Engineer: The target is an excisionase from Inoviridae sp.: MYSFHAYKLMADLLAVYGIDLPINPDRSTLHRWRASGRVPDDTFRLVYYYSRCVFQDYALDIDLRDVFDTCGFTTEGLC

The starting minibinder is: MSILKRAVRAFRKMRKEALEEFSKLSKEERKEVVKELKKEKKEFEKRMEKLIKEEKEKEDSSPETIKALKLLKIIGSATYEHLIEVAAQ

A model of the two together, with the target as the first chain:
Amino acid sequence: MYSFHAYKLMADLLAVYGIDLPINPDRSTLHRWRASGRVPDDTFRLVYYYSRCVFQDYALDIDLRDVFDTCGFTTEGLC
Amino acid sequence: MSILKRAVRAFRKMRKEALEEFSKLSKEERKEVVKELKKEKKEFEKRMEKLIKEEKEKEDSSPETIKALKLLKIIGSATYEHLIEVAAQ
């Protein structure tokens, strides 16, 4: 299980480029994720790999894993 | 984006040094550190918002610079949140 705060971090970073996440969970789902602090693994990985592709499209030389490490989020299972 | 990469490295170093220092603090000292970190986070965010506003108001404003400042603000704020969370343990 991955952190809701890491999920939100990706949403905030993509918003700088005006890009929405590839998923649109309803309000009750977001509430459950926020309350538990966790996002399902398959959902999180989808958002992660989408975000990585966006960063590549903008030729950013930042590795999202380095950003996660800096912010104290696990990178286990992410490539 | 070398400036942004250097800033991320600086935040990583800050995180490592702070975590080492936190492990040496008493519970009372940690409570004070949490207060200081919350203040520092707010000051950092205000400084970043000011820099973003100033860049937007320039005649020759750079969209790439604005985006870099916004990314830096987001990453830095999240770094402070992490440090506050660890210090509060």

Analyst: All structures and outcomes here come from computation, not experiment.

Engineer: What verdict would you give R12K?

Analyst: Neutral; predicted binding is flat. On the binder's first helix, Arg12 forms salt bridges with target Asp66 and Asp69. Lysine keeps Asp66 and leans against Thr70, so the Asp69 bridge seems dispensable. Arg12 stays.

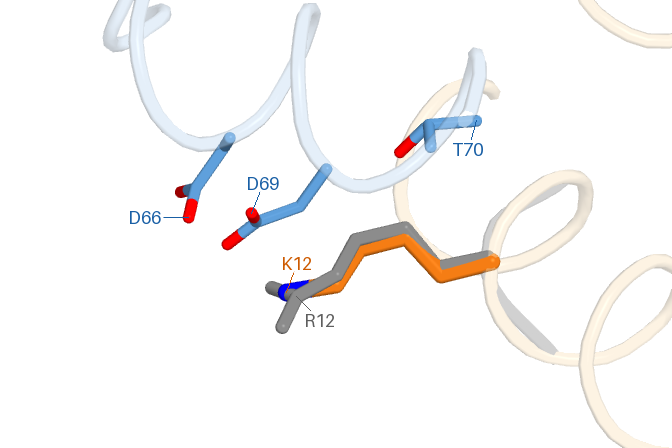
R12K near target Asp66, Asp69 and Thr70, with the old side chain gray, the new one orange and target residues blue. Dashes in these pictures mark polar contacts in a single prediction; the discussion ignores those that don't recur across predictions.

Engineer: If we introduce R15K/K67I/I74M, should the binder improve?

Analyst: No, expect a steep decline. Binder Arg15 originally hydrogen-bonds to the target's Asp69 backbone, while on the third helix Lys67 meets target Val16 and Tyr17, and Ile74 meets Asp12 and Leu13. The variant has no reliable placement, so contacts cannot explain the loss.

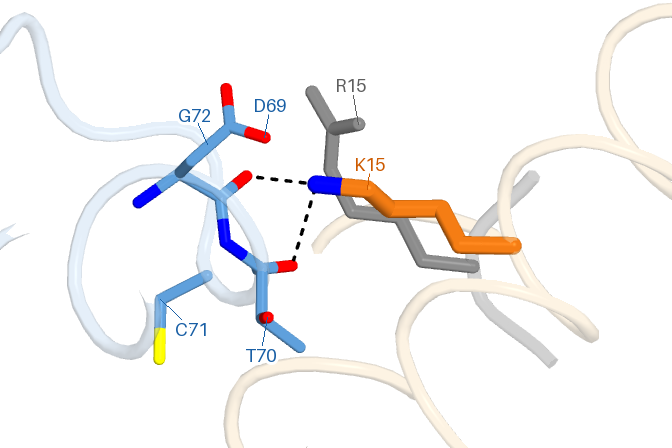
R15K near target Asp69, Thr70, Cys71 and Gly72.

Engineer: Briefly: M1R/V8I/K70I and binding?

Analyst: Predicted to impair it. Binder position 1 makes no lasting contact either way, position 8 shifts from grazing target Thr70 to meeting Ile62, and position 70 stays against target Val16. These contacts leave the decline unexplained.

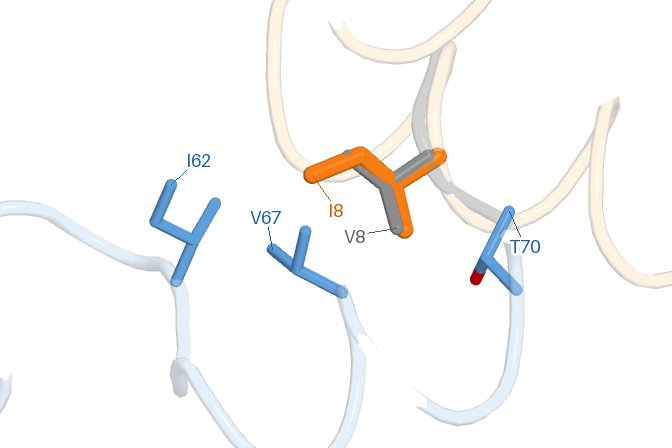
V8I near target Ile62, Val67 and Thr70.

Engineer: How would you categorise R12Y/R15I/T79L?

Analyst: Affinity-reducing, by prediction. The binder's Leu79, on the third helix, reaches target Cys71 as well as Thr70, but both arginines go, along with their salt bridges and backbone hydrogen bond. Removing that much positive charge near the target's aspartates may be costly.

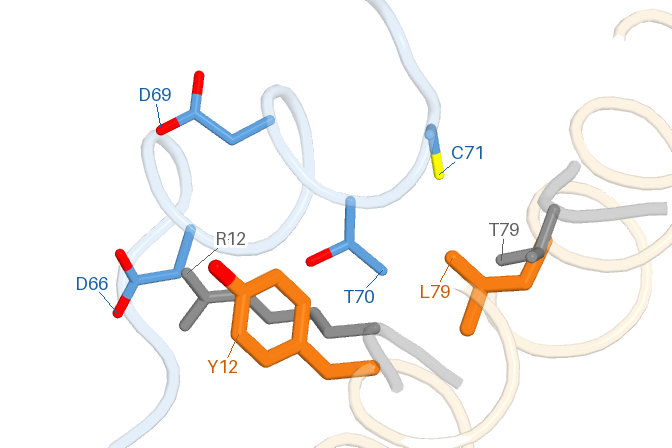
R12Y and T79L near target Asp66, Asp69, Thr70 and Cys71.

Engineer: What is your verdict on R12K/S62D/I74K?

Analyst: Unfavourable; predicted binding goes down. The binder's Lys12 behaves as before, and its loop position 62 has no stable contact. Lys74 keeps isoleucine's neighbours, target Asp12 and Leu13, but brings charge beside a leucine, making it a plausible suspect.

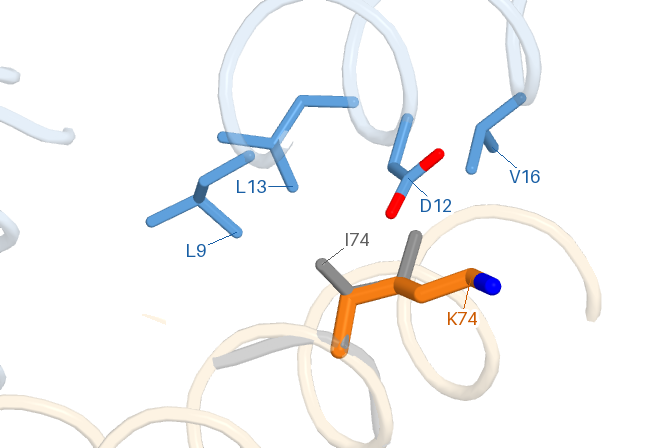
I74K near target Leu9, Asp12, Leu13 and Val16.

Engineer: Should we expect K5E to help?

Analyst: No, expect a decline. Lys5, on the binder's first helix, rests against target Asp61. Glutamate loses that contact, perhaps through charge repulsion. Binder Leu4 also leaves target Ile62, and binder Leu71 leaves Leu13 and Tyr17.

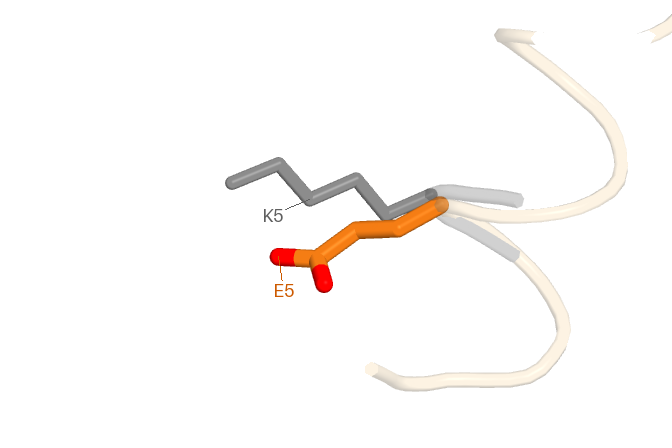
K5E, with the old binder overlaid on the new pose and no target residue near enough to draw.

Engineer: Briefly: K70R/L71V/I74Q?

Analyst: Predicted to impair binding severely. Binder Arg70 still meets target Val16, and Val71 keeps leucine's partners, Leu13, Val16 and Tyr17. However, valine is smaller, and the polar Gln74 loses target Leu13. Thinner cover over this hydrophobic patch may be responsible.

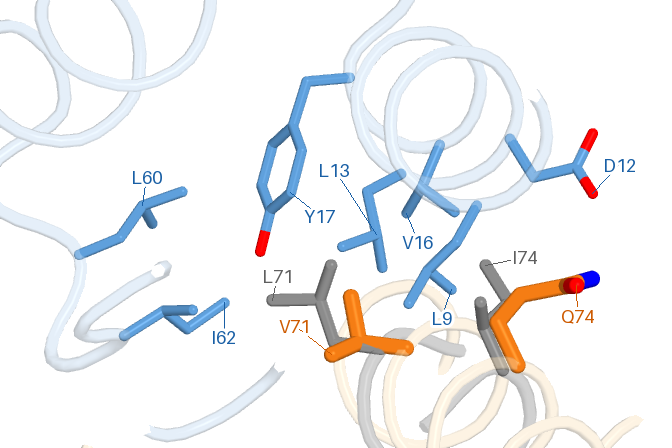
L71V and I74Q near target Asp12, Leu13, Val16 and Tyr17.

Engineer: Which category fits K5H/R15Y/T79V?

Analyst: Strongly affinity-reducing, as modelled. Binder His5 only brushes target Asp61, and Tyr15 trades the Asp69 backbone bond for contact with Gly72. Val79 adds target Cys71, apparently too little to compensate, though no substitution can be singled out.

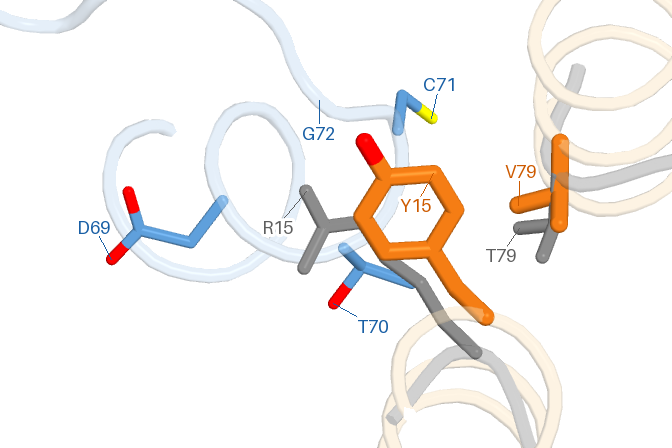
R15Y and T79V near target Asp69, Thr70, Cys71 and Gly72.

Engineer: Your verdict on K67L?

Analyst: Very unfavourable; predicted binding drops sharply. Binder Lys67 spans target Val16 and Tyr17, whereas leucine reaches only Tyr17. Binder Leu71 also loses Leu13 and Tyr17. I infer that reach matters more here than hydrophobicity.

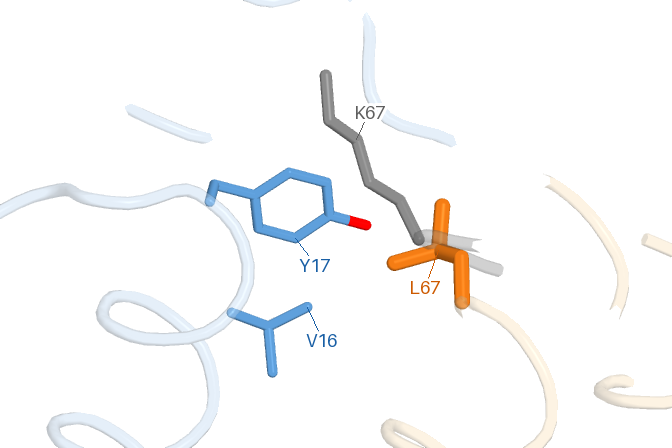
K67L near target Val16 and Tyr17.

Engineer: Would I74K alone improve the binder?

Analyst: No, expect a large decline. The target partners remain Asp12 and Leu13, but lysine forms no salt bridge with the aspartate. It probably buries charge where isoleucine supplies a snug hydrophobic surface.

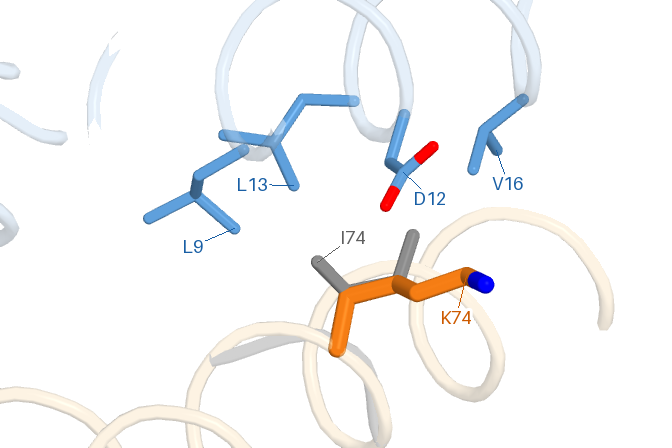
I74K near target Leu9, Asp12, Leu13 and Val16.

Engineer: Briefly: L71K and binding?

Analyst: No appreciable effect is predicted. Lysine gives up target Val16 but keeps Leu13 and Tyr17, reaches Ile62 and hydrogen-bonds to Tyr17. Its carbon chain may stand in for leucine while its tip finds a polar partner. The starting design remains the running best.

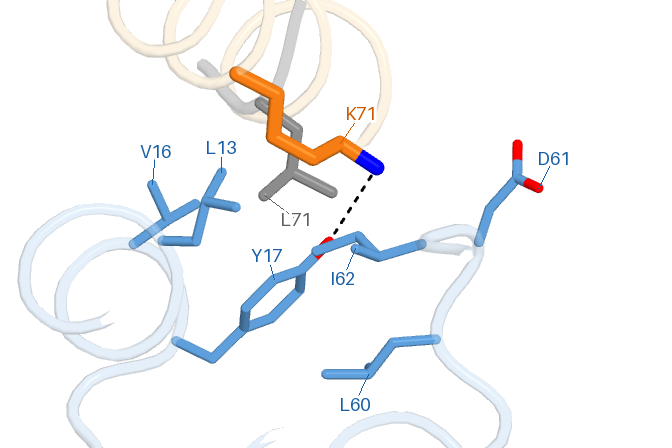
L71K near target Leu13, Val16, Tyr17 and Ile62.

Engineer: How would you categorise A78V?

Analyst: Affinity-enhancing, by prediction. On the binder's third helix, Ala78 touches only target Cys71. Valine also reaches Phe73, probably filling spare hydrophobic space. Elsewhere, binder Ile75 gains target Leu13, and the backbone of binder Ser2 hydrogen-bonds to Asp61. This becomes the running best.

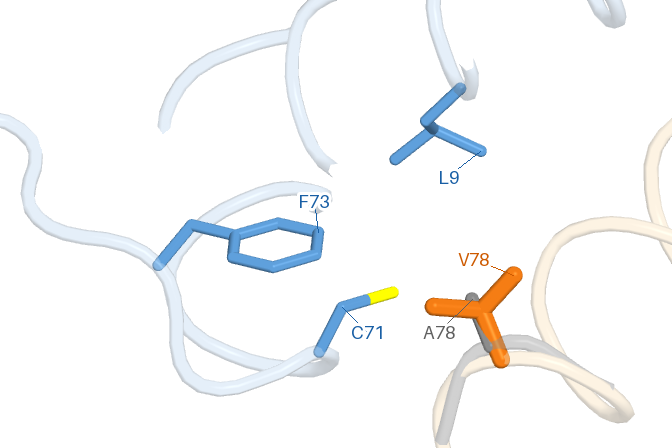
A78V near target Leu9, Cys71 and Phe73.

Engineer: What verdict does S2D get?

Analyst: Unfavourable; predicted binding falls. Ser2, in the binder's opening loop, hydrogen-bonds to target Asp61 through both backbone and side chain. Aspartate loses those bonds, plausibly repelled by the like charge, despite a new salt bridge from binder Lys5 to Asp61. Serine stays.

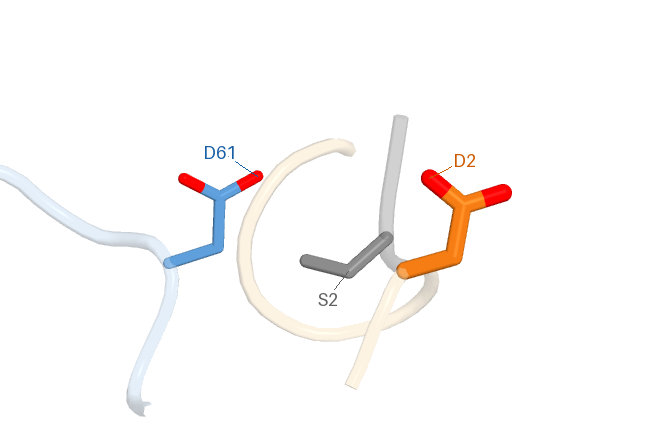
S2D near target Asp61.

Engineer: If we introduce K67R/V78Y/H82N, should we expect a gain?

Analyst: Yes, improvement is expected. Binder Tyr78 keeps target Cys71 and Phe73, adds Leu9, and hydrogen-bonds to Asp12 and the Leu9 backbone. Binder Arg67 preserves the span across Val16 and Tyr17, while Asn82, further along the helix, keeps target Cys71 but loses Gly72. Tyrosine's ring and hydroxyl offer the likeliest explanation, though its effect is not isolated. All three enter the running best.

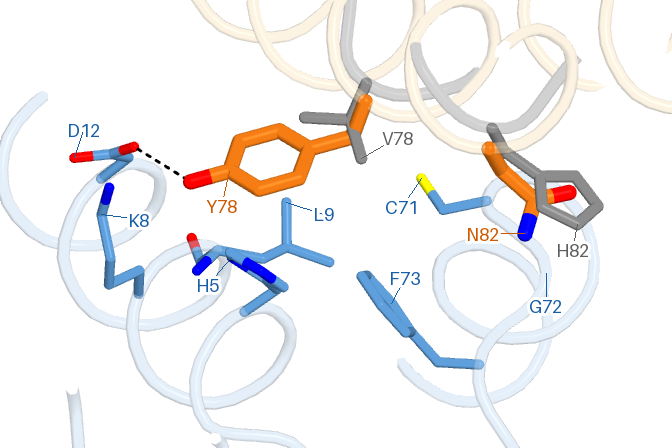
V78Y and H82N near target Leu9, Asp12, Cys71, Gly72 and Phe73.

Engineer: Briefly: R12M/R15E/R67Y?

Analyst: Predicted binding hardly moves. Binder Met12 touches target Asp66 without a salt bridge, Glu15 shifts from Gly72 to Thr70, and Tyr67 still spans Val16 and Tyr17. New hydrogen bonds from binder Thr79 and Asn82 to target Thr70 may offset losses. The arginines seem replaceable here, but the running best keeps them.

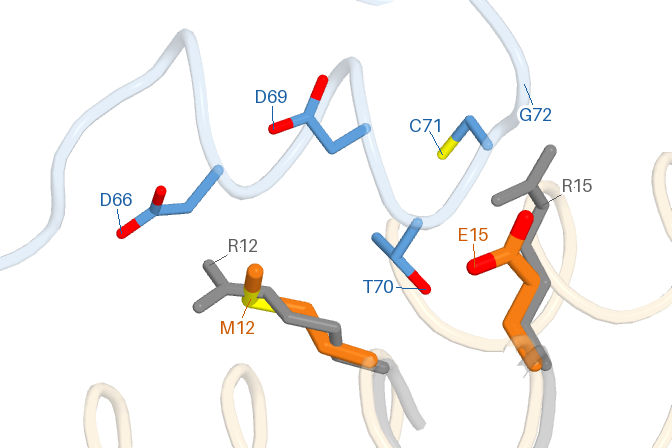
R12M and R15E near target Asp66, Asp69, Thr70 and Gly72.

Engineer: Which category for K53E/L71M/L72I?

Analyst: Affinity-enhancing, as computed. Binder Met71 retains leucine's contacts with target Leu13, Val16 and Tyr17 and extends to Phe55, which suggests that a long, flexible side chain fits well. Binder positions 53 and 72 make no lasting target contact before or after, but could contribute indirectly. All three join the running best.

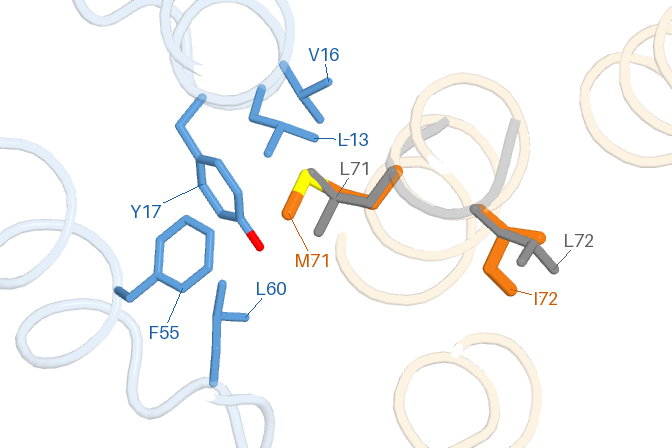
L71M and L72I near target Leu13, Val16, Tyr17 and Phe55.

Engineer: And your verdict on R12F?

Analyst: Neutral; predicted binding is level. Phenylalanine exchanges the salt bridges to target Asp66 and Asp69 for contact with Asp69 and Thr70. Positive charge appears optional at this position, and Arg12 stays.

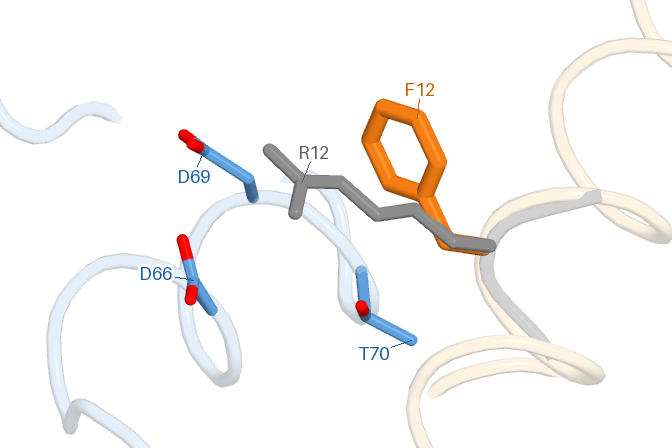
R12F near target Asp66, Asp69 and Thr70.

Engineer: Which design is best overall?

Analyst: The one carrying K53E/K67R/L71M/L72I/A78Y/H82N. It has a confidently modelled interface and is predicted to bind far better than the start: MSILKRAVRAFRKMRKEALEEFSKLSKEERKEVVKELKKEKKEFEKRMEKLIEEEKEKEDSSPETIRALKMIKIIGSYTYENLIEVAAQ

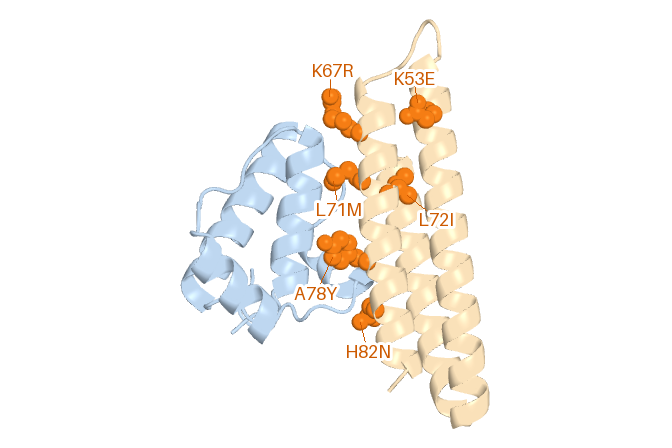
The final complex, with the target pale blue, the binder pale orange and side chains that differ from the start as orange spheres.

Engineer: What does this target want from a binder?

Analyst: The predictions favour a third helix that covers the target's hydrophobic surface. That means isoleucine at binder position 74 against target Leu13, supported by Ile75, and a long side chain such as methionine at 71, reaching towards Phe55. Position 78 benefits from more bulk than alanine, with tyrosine meeting target Leu9, Cys71 and Phe73 while adding hydrogen bonds. Position 67 seems to need enough reach to span target Val16 and Tyr17, as lysine, arginine and tyrosine do.

Near target Asp61 and Ile62, the predictions favour keeping binder Ser2 as a hydrogen-bond donor and Lys5 alongside it. Binder position 12 is permissive despite its salt bridges. The changes to avoid are acidic residues at 2 or 5, leucine at 67 and lysine at 74.